Q: The target is a bacterial cytidine deaminase: MEKEKLVRAAYQAKEFSYAPYSNFHVGAALLGESGRVYLGCNIENAAFSPTNCAERTAVFKAVSEGERKFKAIALAGDKEEYLTPCGVCRQVMAEFCDPGDFQVICAKNETDFRVYTLQELFPEGFSPENL

The starting nanobody is: EVQLVESGGGLVQPGRSLTLSCAASGFTVDNNLMTWYRQAPGKQRELVAFILYSQIGYADSVKGRFTISRDNAKNSIYLQMNSLRPEDTALYYCAALPLSFDYDLEARDYWGQGTQVTVSS

In silico complex, binder last:
Amino acid sequence: MEKEKLVRAAYQAKEFSYAPYSNFHVGAALLGESGRVYLGCNIENAAFSPTNCAERTAVFKAVSEGERKFKAIALAGDKEEYLTPCGVCRQVMAEFCDPGDFQVICAKNETDFRVYTLQELFPEGFSPENL
Amino acid sequence: EVQLVESGGGLVQPGRSLTLSCAASGFTVDNNLMTWYRQAPGKQRELVAFILYSQIGYADSVKGRFTISRDNAKNSIYLQMNSLRPEDTALYYCAALPLSFDYDLEARDYWGQGTQVTVSS
């Protein structure tokens, strides 16, 4: 999968963000091992803590459809900054992938993005292998 | 060669319905992100609806009135537009973002020429 395609899909997903409290909109495009792409956006909640990140929305959609192995995820936000996932979302992604292989594509814009492995963003992370 | 051909536009009265079609060639609509956009005179192009597998989304301004659908046998997508309003007047475009590797397509959106929808008395 070309990384540019996944980033563009993440920007489209951002258009459906529900962010009335922060006004910061995030889209995510998750590539499964099947080759399928799952779209997600952030979904805020008035109580704040039930807020669901774009990454988690995409992952939970995919898992709910029976896919549990992932290759890459692209993230797109409102700012011209390379958008990285929060710690909770890094933990959620670590449940379903090999951190050394899973790519996190952090977009600044549709043509300018950085690629990390999950291991680079979440060194020494807790995973099922720690149990 | 990728081609997207929209049809079904026209002049209709407020409150009426219209169905737009987008026939695709050079790739399949089933595995790729298909989107309807529209552009009214003097305004920016805006997203109306998208479909990717079973994932469907609508702009707030059309939610509940418009329905996107896909027919894999005809390699086409549709936009059923009900309860049309004067503000729905626009040039409607079909667009594709290829996400599959089956066709060696460029990492960009592909666009049709558009079909005009005019809603007026």

All structures and binding outcomes here are computed predictions, with nothing measured.

With each chain numbered sequentially, rate the binder swap Ser100→Asn: helps, hurts, or neutral?

A: It helps, by prediction, and the mutant becomes the incumbent, the design that the next swap builds on. In CDR3, Ser100 only grazes target Lys5, and Asn100 has no steady contact. The binder's neighbouring Phe101 now rests against Lys5, so the benefit may be indirect.

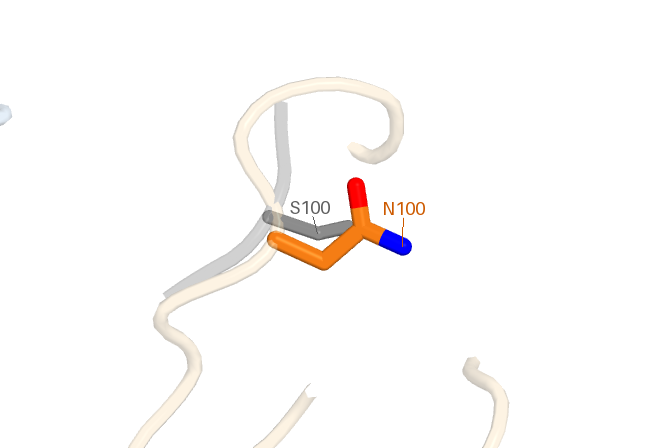
Ser100→Asn, with the old side chain gray and the new one orange; target residues, blue in close-ups, are too distant to appear here. These views use one predicted model apiece and draw its polar contacts as dashes; the description keeps to bonds found in a majority of the models.

Q: Does Asp30→Ser + Tyr53→Gly + Leu105→Thr leave binding intact?

A: Yes, and predicted binding improves, so all three carry forward. Position 30 in CDR1 has no steady contact either way. In CDR2, glycine gives up Tyr53's packing against target Arg36 and Val37 and its hydrogen bond to the Val37 backbone. In CDR3, Thr105 keeps a backbone hydrogen bond to target Lys5 and adds another bond to it. Binder Ser54 also gains a hydrogen bond to target Glu65, and binder Gln55 settles against target Tyr38. No single swap can take the credit.

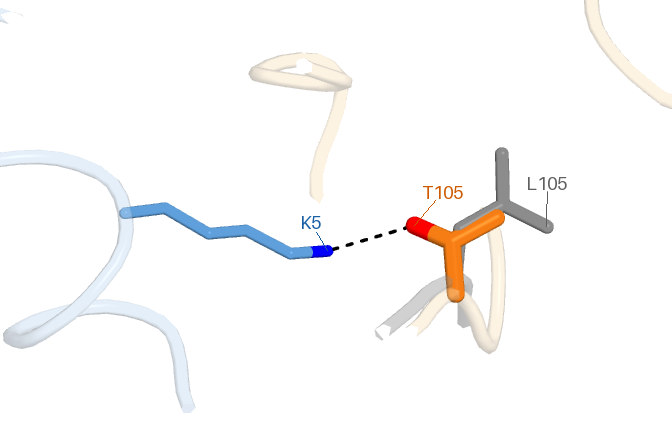
Leu105→Thr beside target Lys5.

Q: True or false: the Gln55→Leu + Pro98→Asp mutant binds less tightly than the incumbent.

A: True, it is predicted to bind far less tightly and is dropped. Gln55 hydrogen-bonds to the target's Lys61 and the backbone of its Val37 and Leu39, which a leucine side chain cannot do. Pro98 in CDR3 only brushes target Lys5. Losing the amide is a plausible cause, but the swaps come together and the mutant cannot be reliably placed.

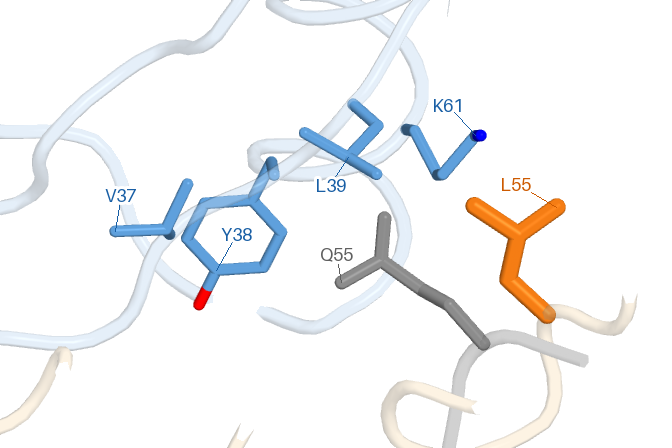
Gln55→Leu with target Val37, Tyr38, Leu39 and Lys61.

Q: True or false: Phe50→Asn + Pro98→Leu would cost some binding.

A: True, modelled binding falls, and the incumbent stays. Phe50 in CDR2 lies against target Phe16 and Leu39. In a different pose, Asn50 still meets Phe16 and hydrogen-bonds to the target's Gln12 backbone, but loses Leu39. Leu98 makes no lasting contact. The polar bond may be poor compensation for an aromatic ring covering a hydrophobic patch.

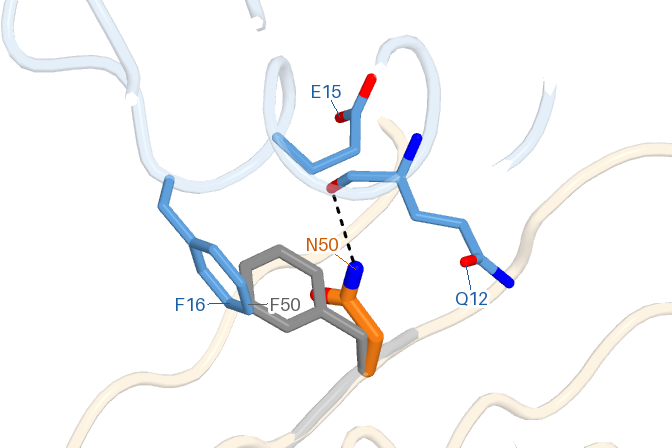
Phe50→Asn near target Gln12, Glu15 and Phe16, with the old binder laid onto the new pose.

Q: Is Asp109→Leu an upgrade?

A: No, a predicted downgrade, so Asp109 stays. This CDR3 residue forms a salt bridge with target Arg8 in the starting design but has no steady contact in the incumbent, and leucine merely skims target Gln12. These contacts do not explain the loss.

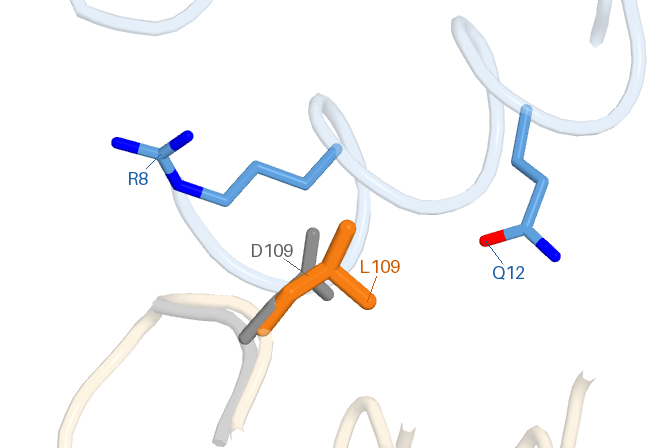
Asp109→Leu with target Arg8 and Gln12.

Q: Rate Leu52→Met + Gly57→Val: helps, hurts, or neutral?

A: It hurts badly in the predictions, and neither CDR2 swap is kept. Leu52 nestles against target Val37 and Leu39, while Gly57 just reaches target Phe16. The mutant has no trustworthy pose. Methionine may fit poorly, or valine may crowd a spot that suits glycine.

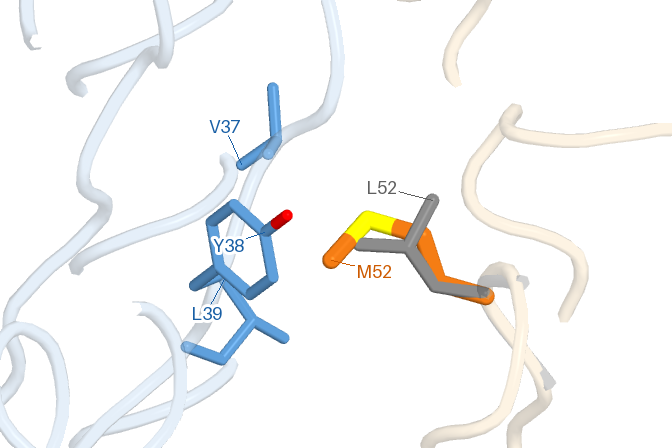
Leu52→Met with target Val37, Tyr38 and Leu39.

Q: Does Leu52→Val alone leave binding intact?

A: No, it severely impairs computed binding, so Leu52 remains. No dependable pose emerges. Valine is also hydrophobic, but shorter and branched nearer the backbone, which suggests that meeting target Val37 and Leu39 takes leucine's reach or shape.

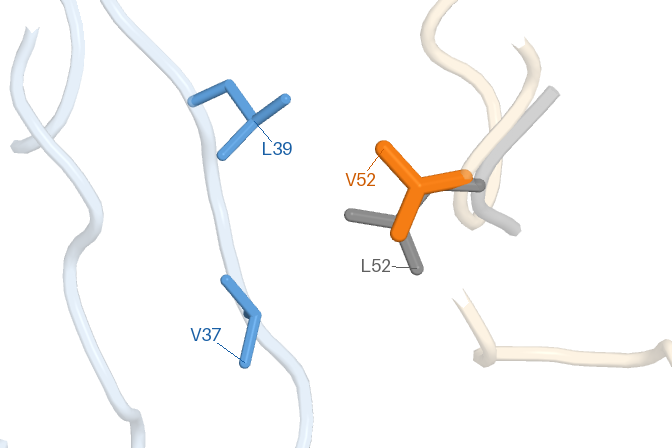
Leu52→Val with target Val37 and Leu39.

Q: True or false: the Thr35→Tyr + Leu52→Ile mutant binds less tightly than the incumbent.

A: True, far less tightly by prediction, and it is discarded. Tyr35 in CDR1 keeps threonine's hydrogen bond to target Gln12 and adds packing there, and Ile52 still meets target Val37 and Leu39. Elsewhere, binder Pro98 gains a backbone hydrogen bond to target Lys5, but Gln55 loses its bond to target Lys61 and Phe101 leaves target Leu6. Extra bulk or altered branching may disturb the wider fit even while local contacts survive.

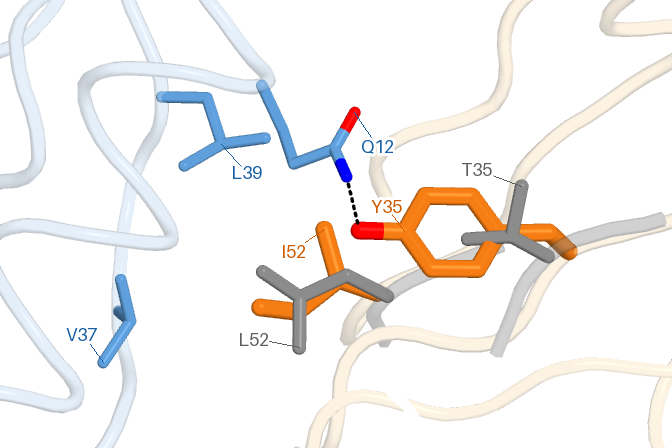
Thr35→Tyr + Leu52→Ile with target Gln12, Val37 and Leu39.

Q: True or false: Leu33→Val would cost some binding.

A: True, the expected loss is large, so Leu33 stays. It reaches from CDR1 to Ala9 and Gln12 on a target helix. The mutant has no convincing placement, perhaps because valine is too short to fill the space beside that small alanine.

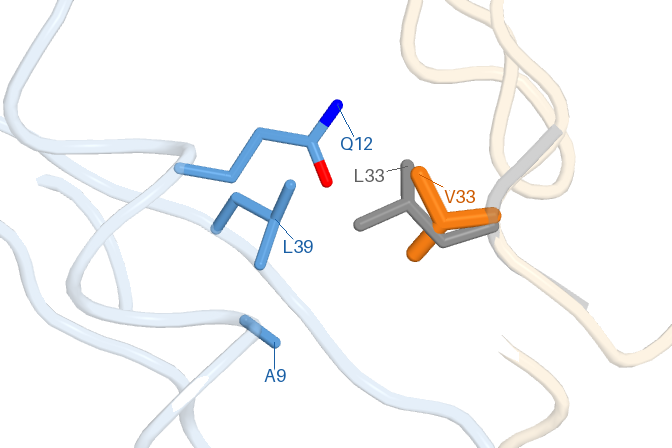
Leu33→Val with target Ala9, Gln12 and Leu39.

Q: Is Phe50→Glu + Ser54→Asp + Phe101→Ile an upgrade?

A: No, a steep predicted downgrade, and the incumbent stands. With no reliable pose, each swap is suspect. Glu50 brings charge to the target's hydrophobic Phe16 and Leu39. Asp54 puts an acid where serine bonds to target Glu65, inviting repulsion. Ile101 removes a ring that spans target Glu2, Lys5, Leu6 and Leu31.

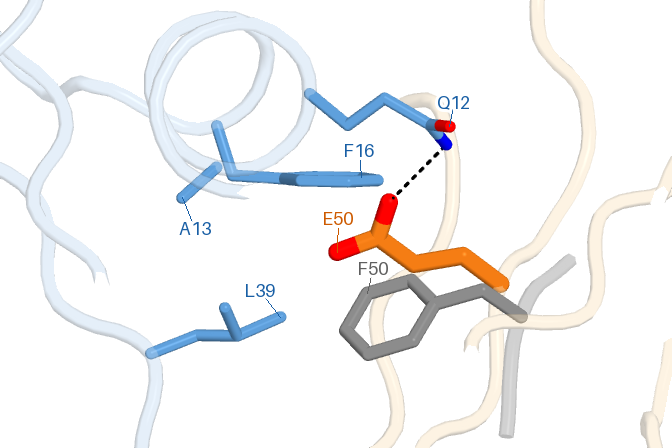
Phe50→Glu with target Gln12, Ala13, Phe16 and Leu39.

Q: Rate Thr105→Val: helps, hurts, or neutral?

A: It hurts predicted binding and is not kept. Valine resembles threonine in shape but lacks the hydroxyl, and retains only the backbone hydrogen bond to target Lys5. Binder Pro98 gains a backbone bond to that lysine, but Phe101 loses its packing with target Lys5 and Leu6, and Ala107 with target Glu4. The cost may lie in how CDR3 resettles around valine.

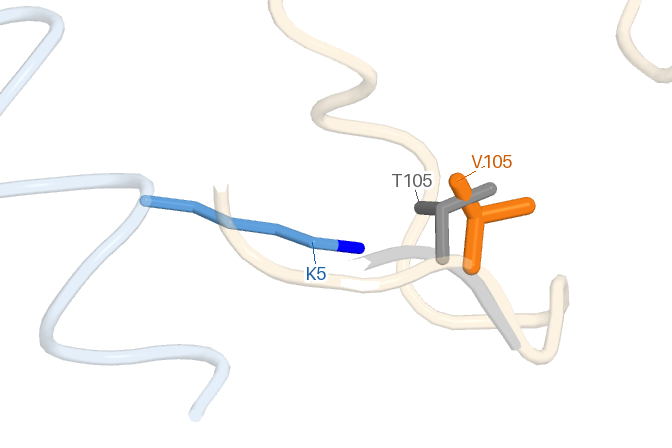
Thr105→Val beside target Lys5.

Q: Does Leu99→Ile + Glu106→Asp leave binding intact?

A: No, modelled binding is greatly impaired, and both CDR3 swaps are dropped. Leu99 sits against target Lys5, Ala9 and Val37, where helix meets strand, while Glu106 only grazes Lys5. Changed branching at 99 seems the likelier cause, though it is not isolated and the mutant's pose is uncertain.

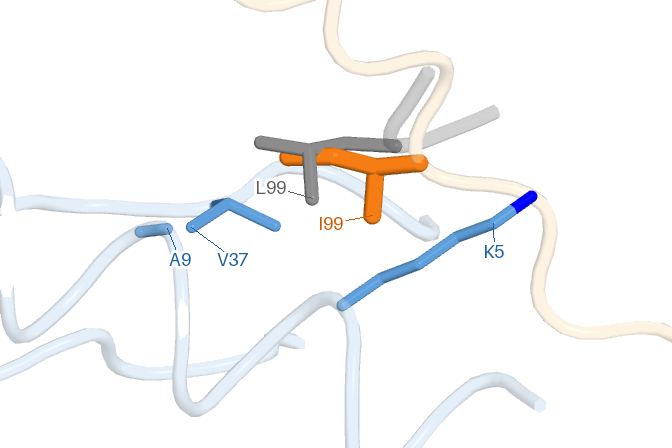
Leu99→Ile with target Lys5, Ala9 and Val37.

Q: True or false: the Gly53→Asn + Thr105→Leu mutant binds less tightly than the incumbent.

A: False; it is predicted to bind more tightly and becomes the incumbent. Asn53 lightly touches target Arg36, where glycine had no steady contact. Leu105, the starting residue, keeps only the backbone bond to target Lys5. The contacts do not account for the gain, but they suggest that threonine's extra hydrogen bond is dispensable in this pairing.

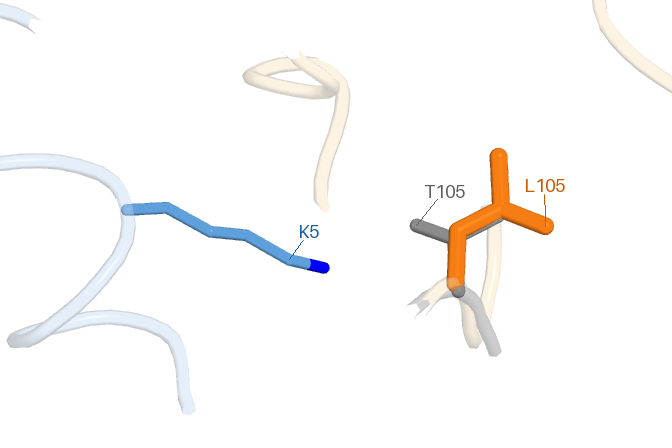
Thr105→Leu beside target Lys5.

Q: True or false: Leu99→His + Phe101→Tyr would cost some binding.

A: True, computed binding drops sharply, and the incumbent holds. No credible pose is found. Both swaps add polarity at largely nonpolar contacts: Leu99's with target Ala9 and Val37, and Phe101's with target Leu6 and Leu31. Burying polar groups there without partners could be costly.

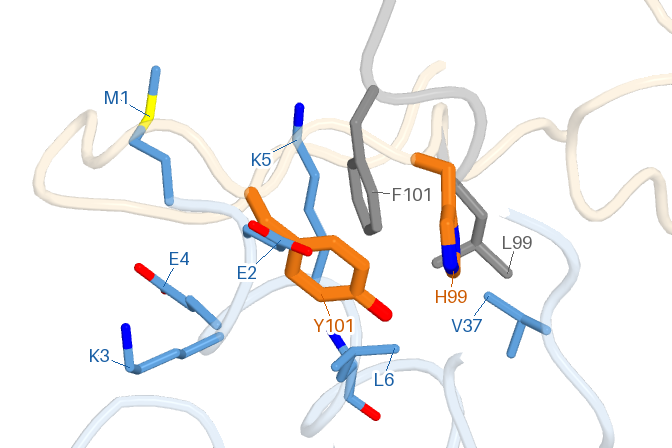
Leu99→His + Phe101→Tyr near target Met1 through Leu6 and Val37, with the mutant laid onto the earlier design's pose.

Q: Is Phe50→Leu + Leu52→Ile + Tyr58→Trp an upgrade?

A: No, a major downgrade by prediction, so none carries forward. Leu50 keeps target Phe16 but loses Leu39, and the binder's framework Leu47 loses target Gln12. Ile52 retains target Val37 and Leu39, and position 58 in CDR2 only brushes target Phe16 either way. Thinner cover of the hydrophobic patch may matter, as may Ile52, which has now appeared in two much weaker predictions.

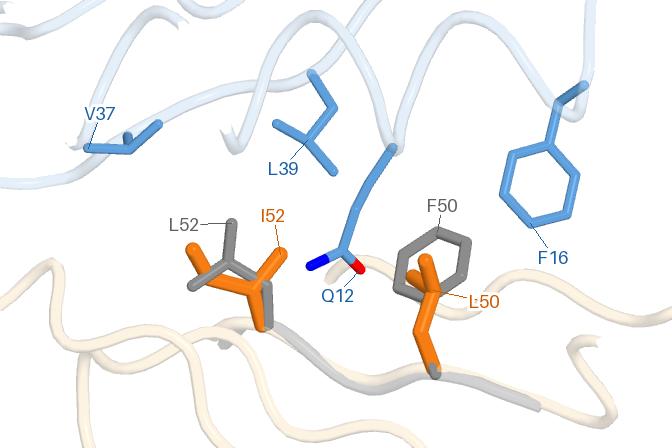
Phe50→Leu + Leu52→Ile with target Gln12, Phe16, Val37 and Leu39.

Q: Rate Leu33→Gly: helps, hurts, or neutral?

A: It hurts predicted binding heavily and is rejected. Glycine removes the side chain that meets target Ala9 and Gln12, and no reliable pose remains. Together with the valine result, this suggests that position 33 needs leucine's bulk.

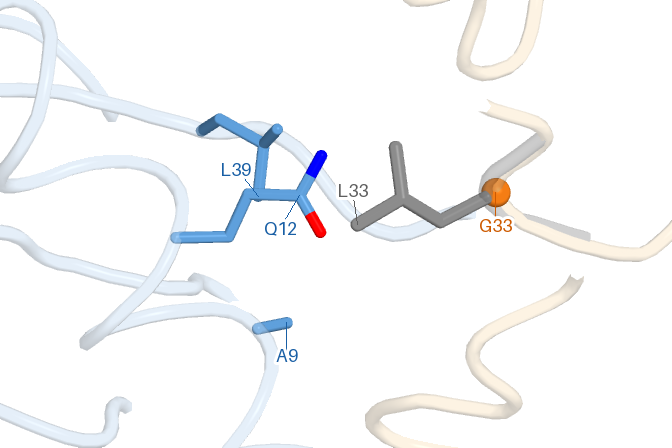
Leu33→Gly near target Ala9, Gln12 and Leu39, with the mutant laid onto the earlier design's pose.

Q: Which design is best overall?

A: The one carrying Asp30→Ser + Tyr53→Asn + Ser100→Asn relative to the start. Its interface is confidently modelled and its predicted binding is far better, although none of these new residues makes a firm target contact.

Its sequence is: EVQLVESGGGLVQPGRSLTLSCAASGFTVSNNLMTWYRQAPGKQRELVAFILNSQIGYADSVKGRFTISRDNAKNSIYLQMNSLRPEDTALYYCAALPLNFDYDLEARDYWGQGTQVTVSS

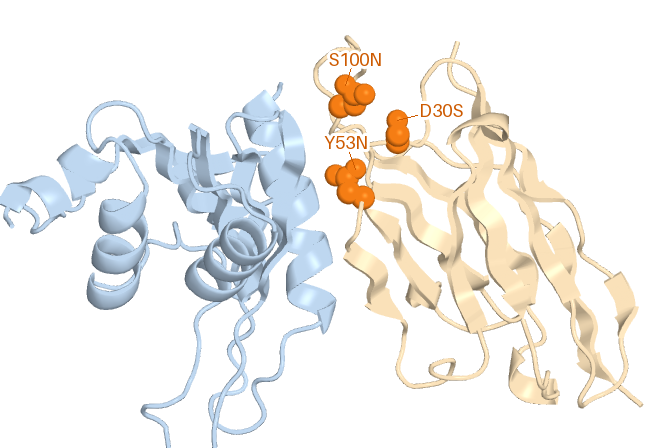
The whole final complex, with the target pale blue, the binder pale orange and side chains that differ from the start as orange spheres.

Q: What does this target want from a binder?

A: The predictions favor closely fitted hydrophobic side chains: leucines at binder positions 33, 97 and 99 around target Ala9, Leu52 against target Val37 and Leu39, Phe50 and Leu47 against target Phe16, and Phe101 over target Leu6 and Leu31.

Around these, they favor hydrogen-bonding partners: Thr35 for target Gln12, Ser54 for target Glu65, and Gln55 for the target's Lys61 and strand backbone. Binder Leu105 and Ala107 add backbone bonds to target Lys5 and Arg8, respectively.

They disfavor shortening Leu33 or Leu52, valine at 105 and leucine at 109. Less certainly, since the swaps come in groups, they disfavor isoleucine at 52 or 99, polarity in the hydrophobic contacts, bulk at 35 and losing the Gln55 amide. The predicted gains come from varying loop positions outside the packed core while leaving that core in place.